The target is a cysteine-rich CPCC domain-containing protein from Tenericutes bacterium ADurb.BinA124, possibly a single domain of it. The binder is an antibody Fv.

Target sequence: MEEQRIKDGMKECMVCHNFTLPKKSKFEICEICKWQNDEVAHDNPDEPSGGPNEMSLNEARKAWREGRPIK

Starting design: VH: QVKLVESGGGVVQPGRSLRLSCEASGFTDEYYLDHWVRQAPGKGLEWVAVIFRSETLKYYADSVKGRFTISRDNSKNTVFMQMDSLRAEDTAVYYCHRTGGNPGSPVDYWGQGTLVTVSS VL: DIQMTQSPSTLSASVGDRVTITCRASQFIEGFLAWYQQKPGKAPKLLIYKASTLQSGVPSRFSGSGSETHFTLTISSLQPDDVATYYCQEYFLIPTTFGQGTKVEIK

The site spans two loop stretches, H17 to T20 and E31 to K34, and a helical patch, W64 to E66. Numbering runs sequentially along each chain, with no antibody scheme. Binder residues are labelled heavy or light, and unlabelled residues are the target's. Every structure and binding effect here is a computational prediction, not a measurement. Each variant is compared with the baseline, the best design so far.

## Variant 1: light CDR3

Light I94P replaces a residue that packs against I32 and hydrogen-bonds to N18 through its backbone. The variant is predicted to bind more poorly and is dropped. It has no reliable pose, but proline lacks a backbone NH and restricts the loop, either of which could disturb the bond to N18.

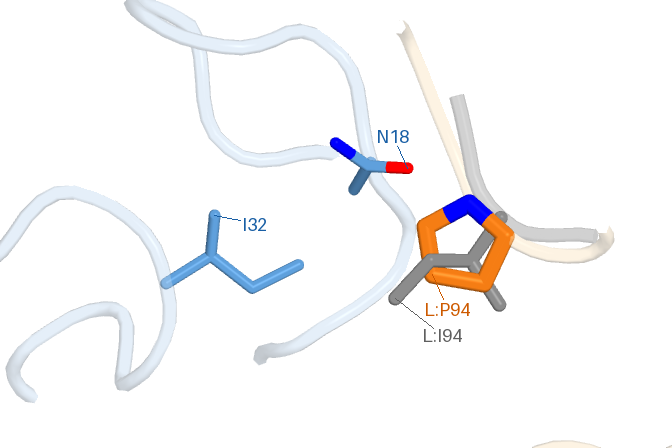
Light I94P near N18 and I32, overlaid on the earlier pose, with the old side chain gray, the new one orange and target residues blue. Throughout, dashed lines are the polar contacts of just the one model drawn; only those that persist from model to model count as bonds in the text.

## Variant 2: heavy CDR2 and CDR3

The binder is changed by heavy F52H + G104F. Heavy F52 rests on E31 and I32, while heavy G104 only grazes G67. Predicted binding is impaired, so neither is kept. The pose is too uncertain to read; a more polar ring beside I32 or new bulk near G67 could be responsible.

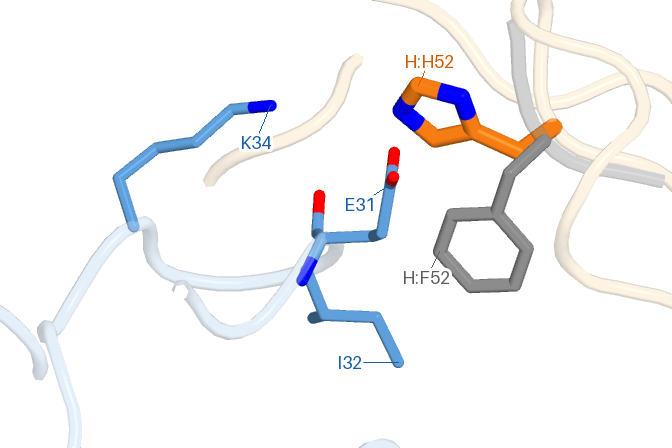
Heavy F52H with target E31, I32 and K34.

## Variant 3: heavy CDR2 and CDR3

Heavy F52Y + L57D + G101S alters the ring against E31 and I32, the leucine against T20, and a glycine skimming I32 and W64. The set is predicted to reduce affinity and is discarded. Again no dependable pose emerges. All three add polarity, and the aspartate might repel E31, but their effects cannot be separated.

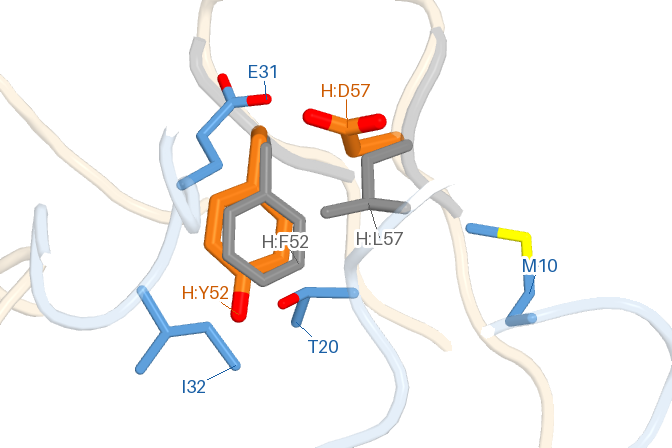
Heavy L57D and F52Y, overlaid on the earlier pose, with target M10, T20, E31 and I32.

## Variant 4: heavy CDR3

Heavy G101V gives a side chain to the glycine that skims I32 and W64. Predicted affinity improves, and this becomes the baseline.

The valine itself still makes little contact. Heavy N102, however, now packs on G67 and bonds to its backbone, and light L93 reaches N18, while heavy CDR2 loses contacts with E31 and T20. Valine may work indirectly, restricting the loop so its neighbour sits better.

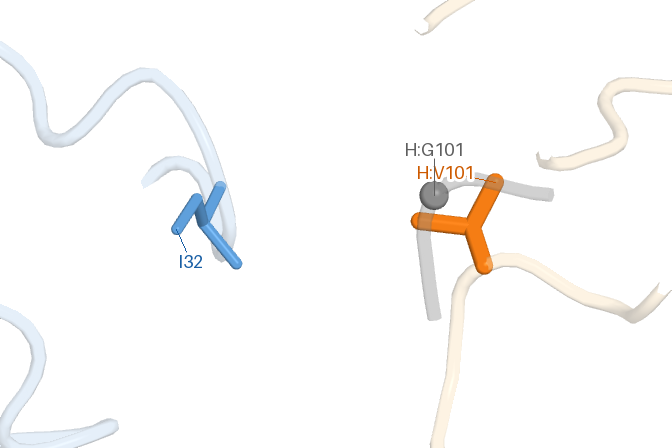
Heavy G101V beside target I32.

## Variant 5: heavy CDR3 and light CDR2

In heavy P103R + heavy G104A + light K50R, the proline lies against W64 and the other two positions brush R65 and E66. Binding-wise, the variant is predicted to be impaired, and the baseline stands.

Heavy A104 meets G67 and light R50 bonds to the E66 backbone, but heavy R103 finds no lasting contact. Losing proline's fit against tryptophan plausibly outweighs the gains.

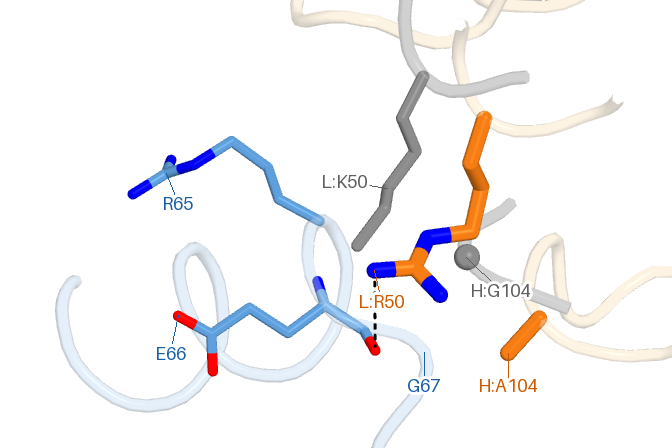
Heavy G104A and light K50R with target R65, E66 and G67.

## Variant 6: CDR1 of both chains

Heavy E30D + light E30D shortens two acidic side chains. The heavy one has no regular partner; the light one forms a salt bridge with R65. The computed verdict is improved binding, and both are carried forward.

Light D30 keeps the bridge and adds a backbone hydrogen bond to R65, which light K50 now also packs against. The shorter acid may draw the loop closer. Heavy D30 remains out of contact, though neither substitution is tested alone.

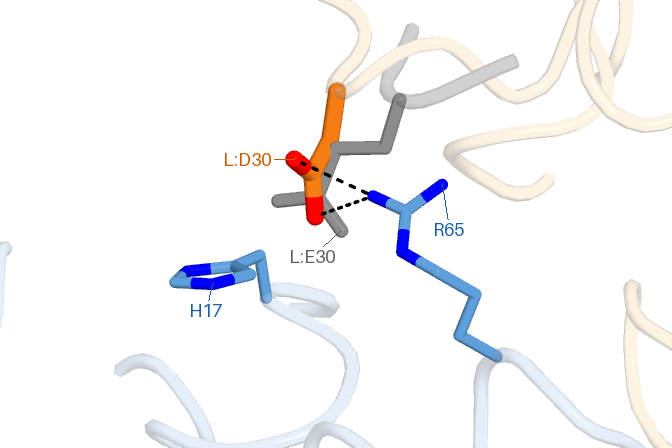
Light E30D with target H17 and R65.

## Variant 7: both CDR3 loops

Heavy N102R + light L93I changes an asparagine that packs on W64 and G67 and bonds to the R68 backbone, and a leucine against H17 and N18. This is likely a poorer binder by prediction, and is set aside.

Heavy R102 trades all those contacts for P69, and light I93 retains only H17. Arginine may be too long to nestle beside W64.

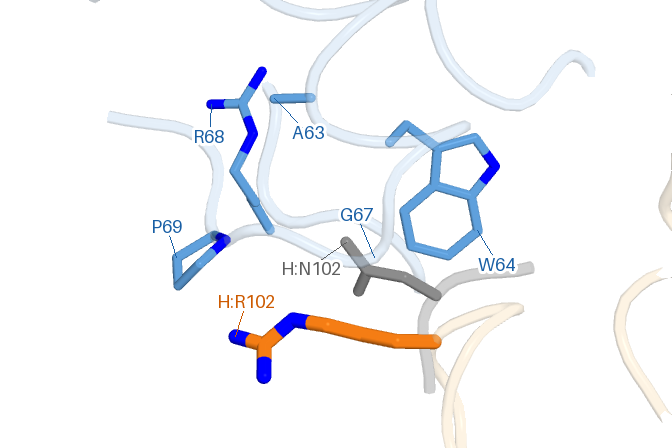
Heavy N102R with target A63, W64, G67, R68 and P69.

## Variant 8: heavy CDR2

Heavy T56S removes a methyl group from a residue with no consistent target contact. No net effect on binding is predicted, and the baseline is retained. Serine makes no lasting contact either, which fits the outcome.

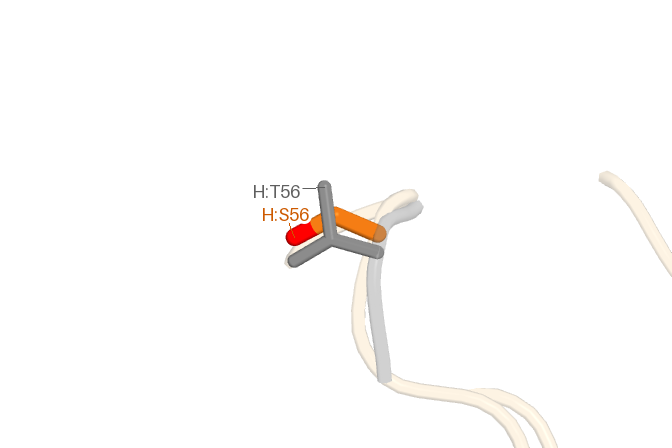
Heavy T56S, with no target residue close enough to draw.

## Variant 9: light CDR1

Light D30Q + F32Q replaces the acid paired with R65 and the ring lying against W64 and R65. The pair is predicted to be strongly affinity-reducing and is rejected.

Light Q30 still packs on R65 but has neither the salt bridge nor the backbone bond, and light Q32 hardly reaches W64. Removing charge and nonpolar cover together probably loosens the hold on this helix.

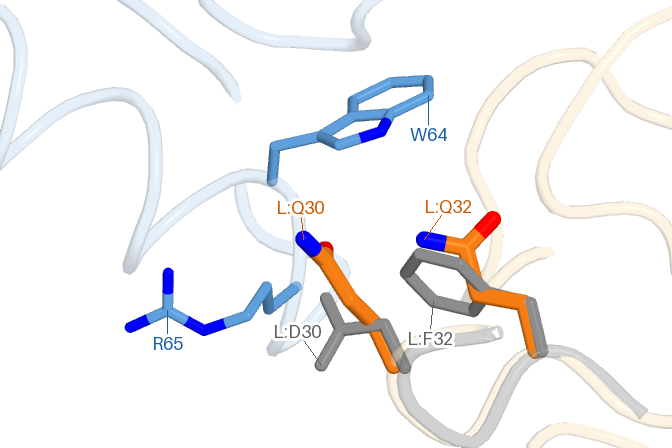
Light D30Q and F32Q with target W64 and R65, the earlier binder overlaid on the new pose.

## Variant 10: heavy CDR2 and light CDR1

Heavy L57I + light F32E changes a leucine now resting on E31 and the same ring against W64 and R65. Predicted affinity declines sharply, so the baseline stays.

Heavy I57 keeps its contact, and light E32 gains a salt bridge to R65 but gives up the packing. Position 32 seems to need a nonpolar surface more than a complementary charge, although the heavy substitution may contribute.

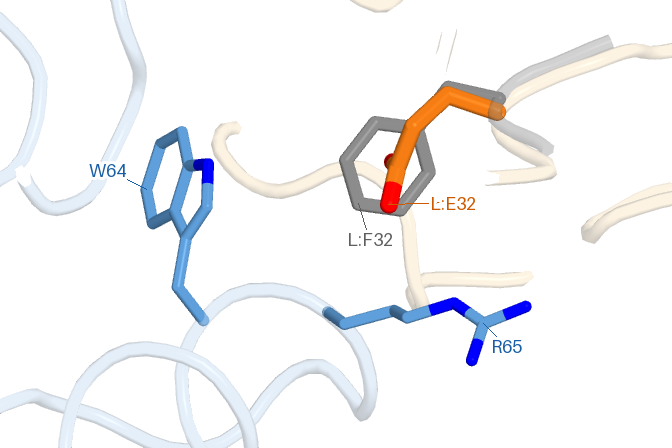
Light F32E with target W64 and R65.

## Variant 11: heavy CDR2, light CDR1 and CDR3

Heavy T56S + light F32I + light P95E revisits that ring and alters two residues without stable target contacts. Binding is predicted to improve, and all three enter the baseline.

Light I32 keeps nonpolar contact with R65, though not W64. Heavy S56 now hydrogen-bonds to E31, and light E95 and light D1 both form salt bridges with K7. Since heavy T56S alone was neutral, the light substitutions probably matter, separately or in combination with it.

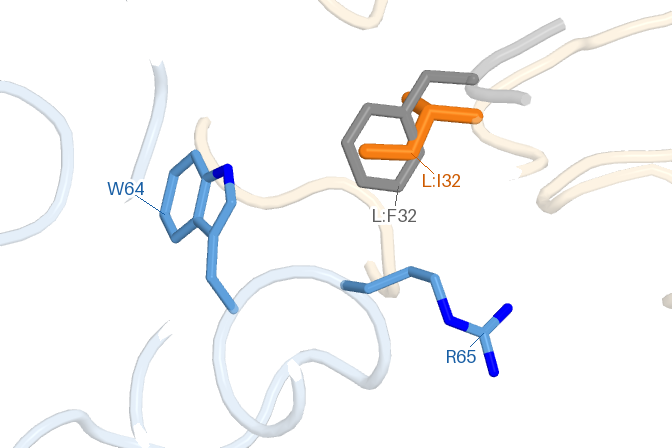
Light F32I with target W64 and R65.

## Variant 12: light CDR3

Light F92S removes a ring that packs against H17. The predicted verdict is worsened binding, and phenylalanine stays.

Serine only grazes C16, and several contacts elsewhere rearrange. It is probably too small to cover the histidine.

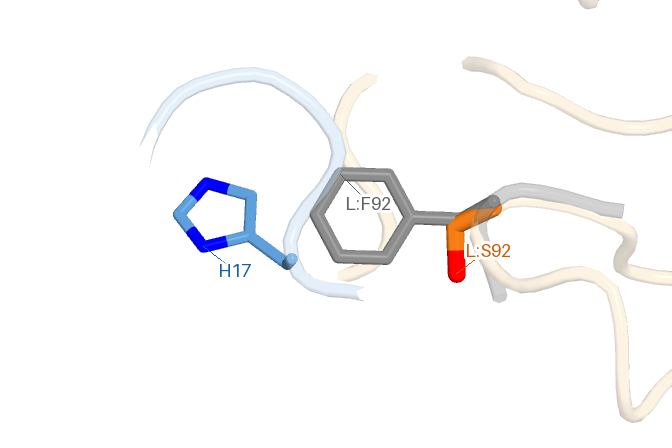
Light F92S beside target H17.

## Variant 13: light CDR3

Light E95D shortens the acid bridging to K7. The variant is predicted to be about on par with the baseline, which keeps glutamate.

Aspartate scarcely reaches K7, so this particular bridge appears dispensable, perhaps because the negative charge remains nearby and light D1 still engages the lysine.

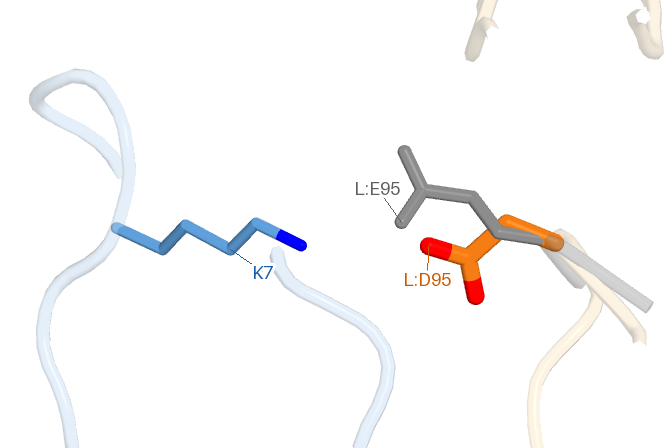
Light E95D beside target K7.

## Variant 14: heavy CDR2, light CDR1 and CDR3

The binder is changed by heavy L57K + light D30E + light I94V. At this stage heavy L57 packs on E31 and I32, light D30 on R65, and light I94 on N18 and I32. A large impairment of binding is predicted, and none is kept.

Heavy K57 makes only glancing contacts, and light V94 holds N18 but loses I32. Light E30 restores a salt bridge to R65, yet stripping two nonpolar contacts from I32 probably costs more.

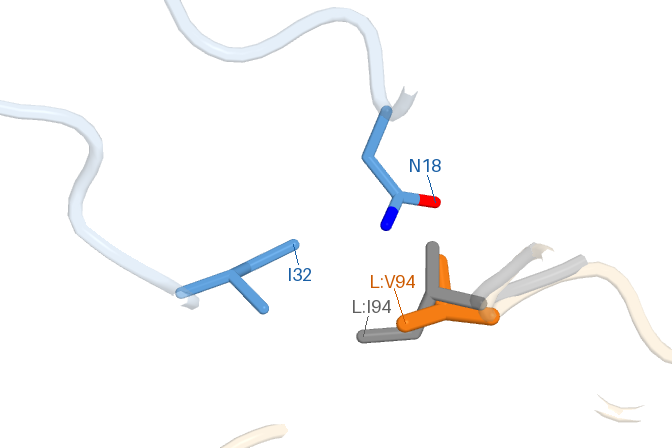
Light I94V with target N18 and I32.

## Variant 15: heavy CDR3

Heavy P103I replaces the proline against W64 and R65. It is predicted to reduce affinity greatly and is discarded.

Isoleucine touches both residues and adds G67, so its own contacts do not explain the loss. However, heavy N102 leaves W64 and light I32 leaves R65, suggesting that proline shapes the loop and lets nearby residues fit.

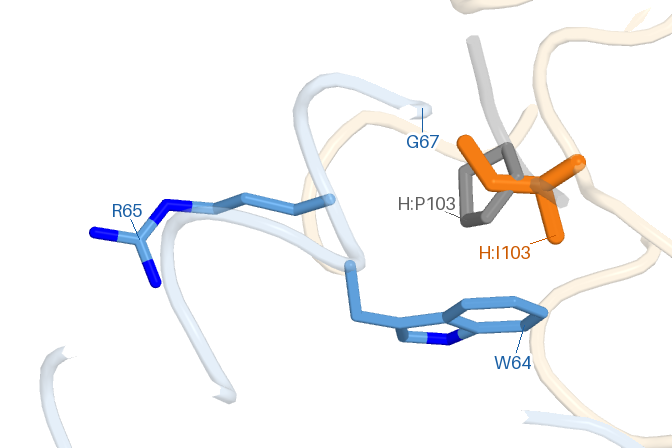
Heavy P103I with target W64, R65 and G67.

## Variant 16: heavy CDR2 and CDR3

Heavy F52L + G104A changes the ring against I32 and the glycine brushing R65, E66 and G67. Predicted affinity improves, and both are adopted.

Heavy L52 settles against E31, heavy A104 against E66, and light K50 packs on R65 despite their like charges. A methyl may suit the gap at heavy 104. That alanine also appeared in the unsuccessful variant 5, there without the neighbouring proline, so its own contribution remains uncertain.

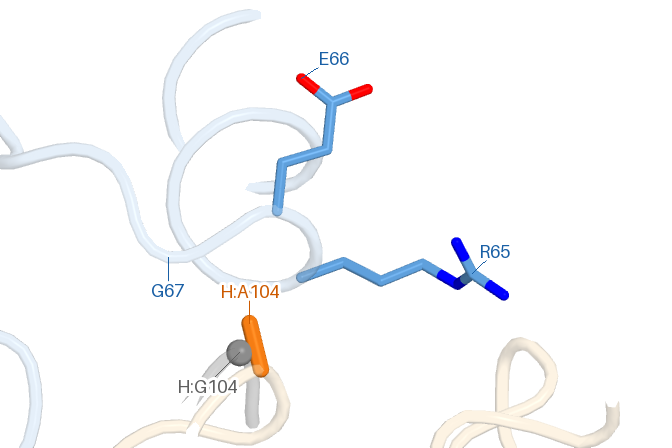
Heavy G104A with target R65, E66 and G67.

## The resulting design

The best design carries heavy E30D + F52L + T56S + G101V + G104A and light E30D + F32I + P95E. It is predicted to bind far better than the start, with a confidently modelled interface.

Final design: VH: QVKLVESGGGVVQPGRSLRLSCEASGFTDDYYLDHWVRQAPGKGLEWVAVILRSESLKYYADSVKGRFTISRDNSKNTVFMQMDSLRAEDTAVYYCHRTGVNPASPVDYWGQGTLVTVSS VL: DIQMTQSPSTLSASVGDRVTITCRASQFIDGILAWYQQKPGKAPKLLIYKASTLQSGVPSRFSGSGSETHFTLTISSLQPDDVATYYCQEYFLIETTFGQGTKVEIK

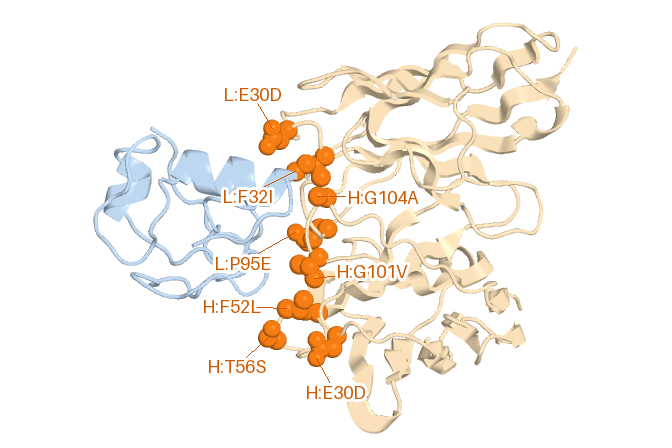
The final complex, with the target pale blue, the binder pale orange and side chains that differ from the start as orange spheres.

## What this target wants

At the helix, the predictions favor proline at heavy 103 and a compact asparagine at heavy 102 against W64, with valine and alanine flanking them. Around R65 they favor aspartate at light 30 and a nonpolar side chain at light 32.

At the loops, they favor nonpolar packing: heavy L57, heavy V101 and light I94 on I32, heavy L52 on E31, and light F92 and L93 on H17. Hydrogen bonds complete the fit, from heavy Y31 and Y59 to the I32 and F19 backbones, heavy S56 to E31, and the light I94 backbone to N18. At the edge, either acid serves at light 95 near K7, and heavy K65 pairs with D8.

The predictions disfavor replacing heavy P103, putting proline at light 94, or shrinking light F92 to serine. Variants with polar or charged residues at heavy 52, heavy 57 or light 32 also fare poorly, though always alongside other substitutions. On this surface, a new salt bridge does not appear to repay lost packing.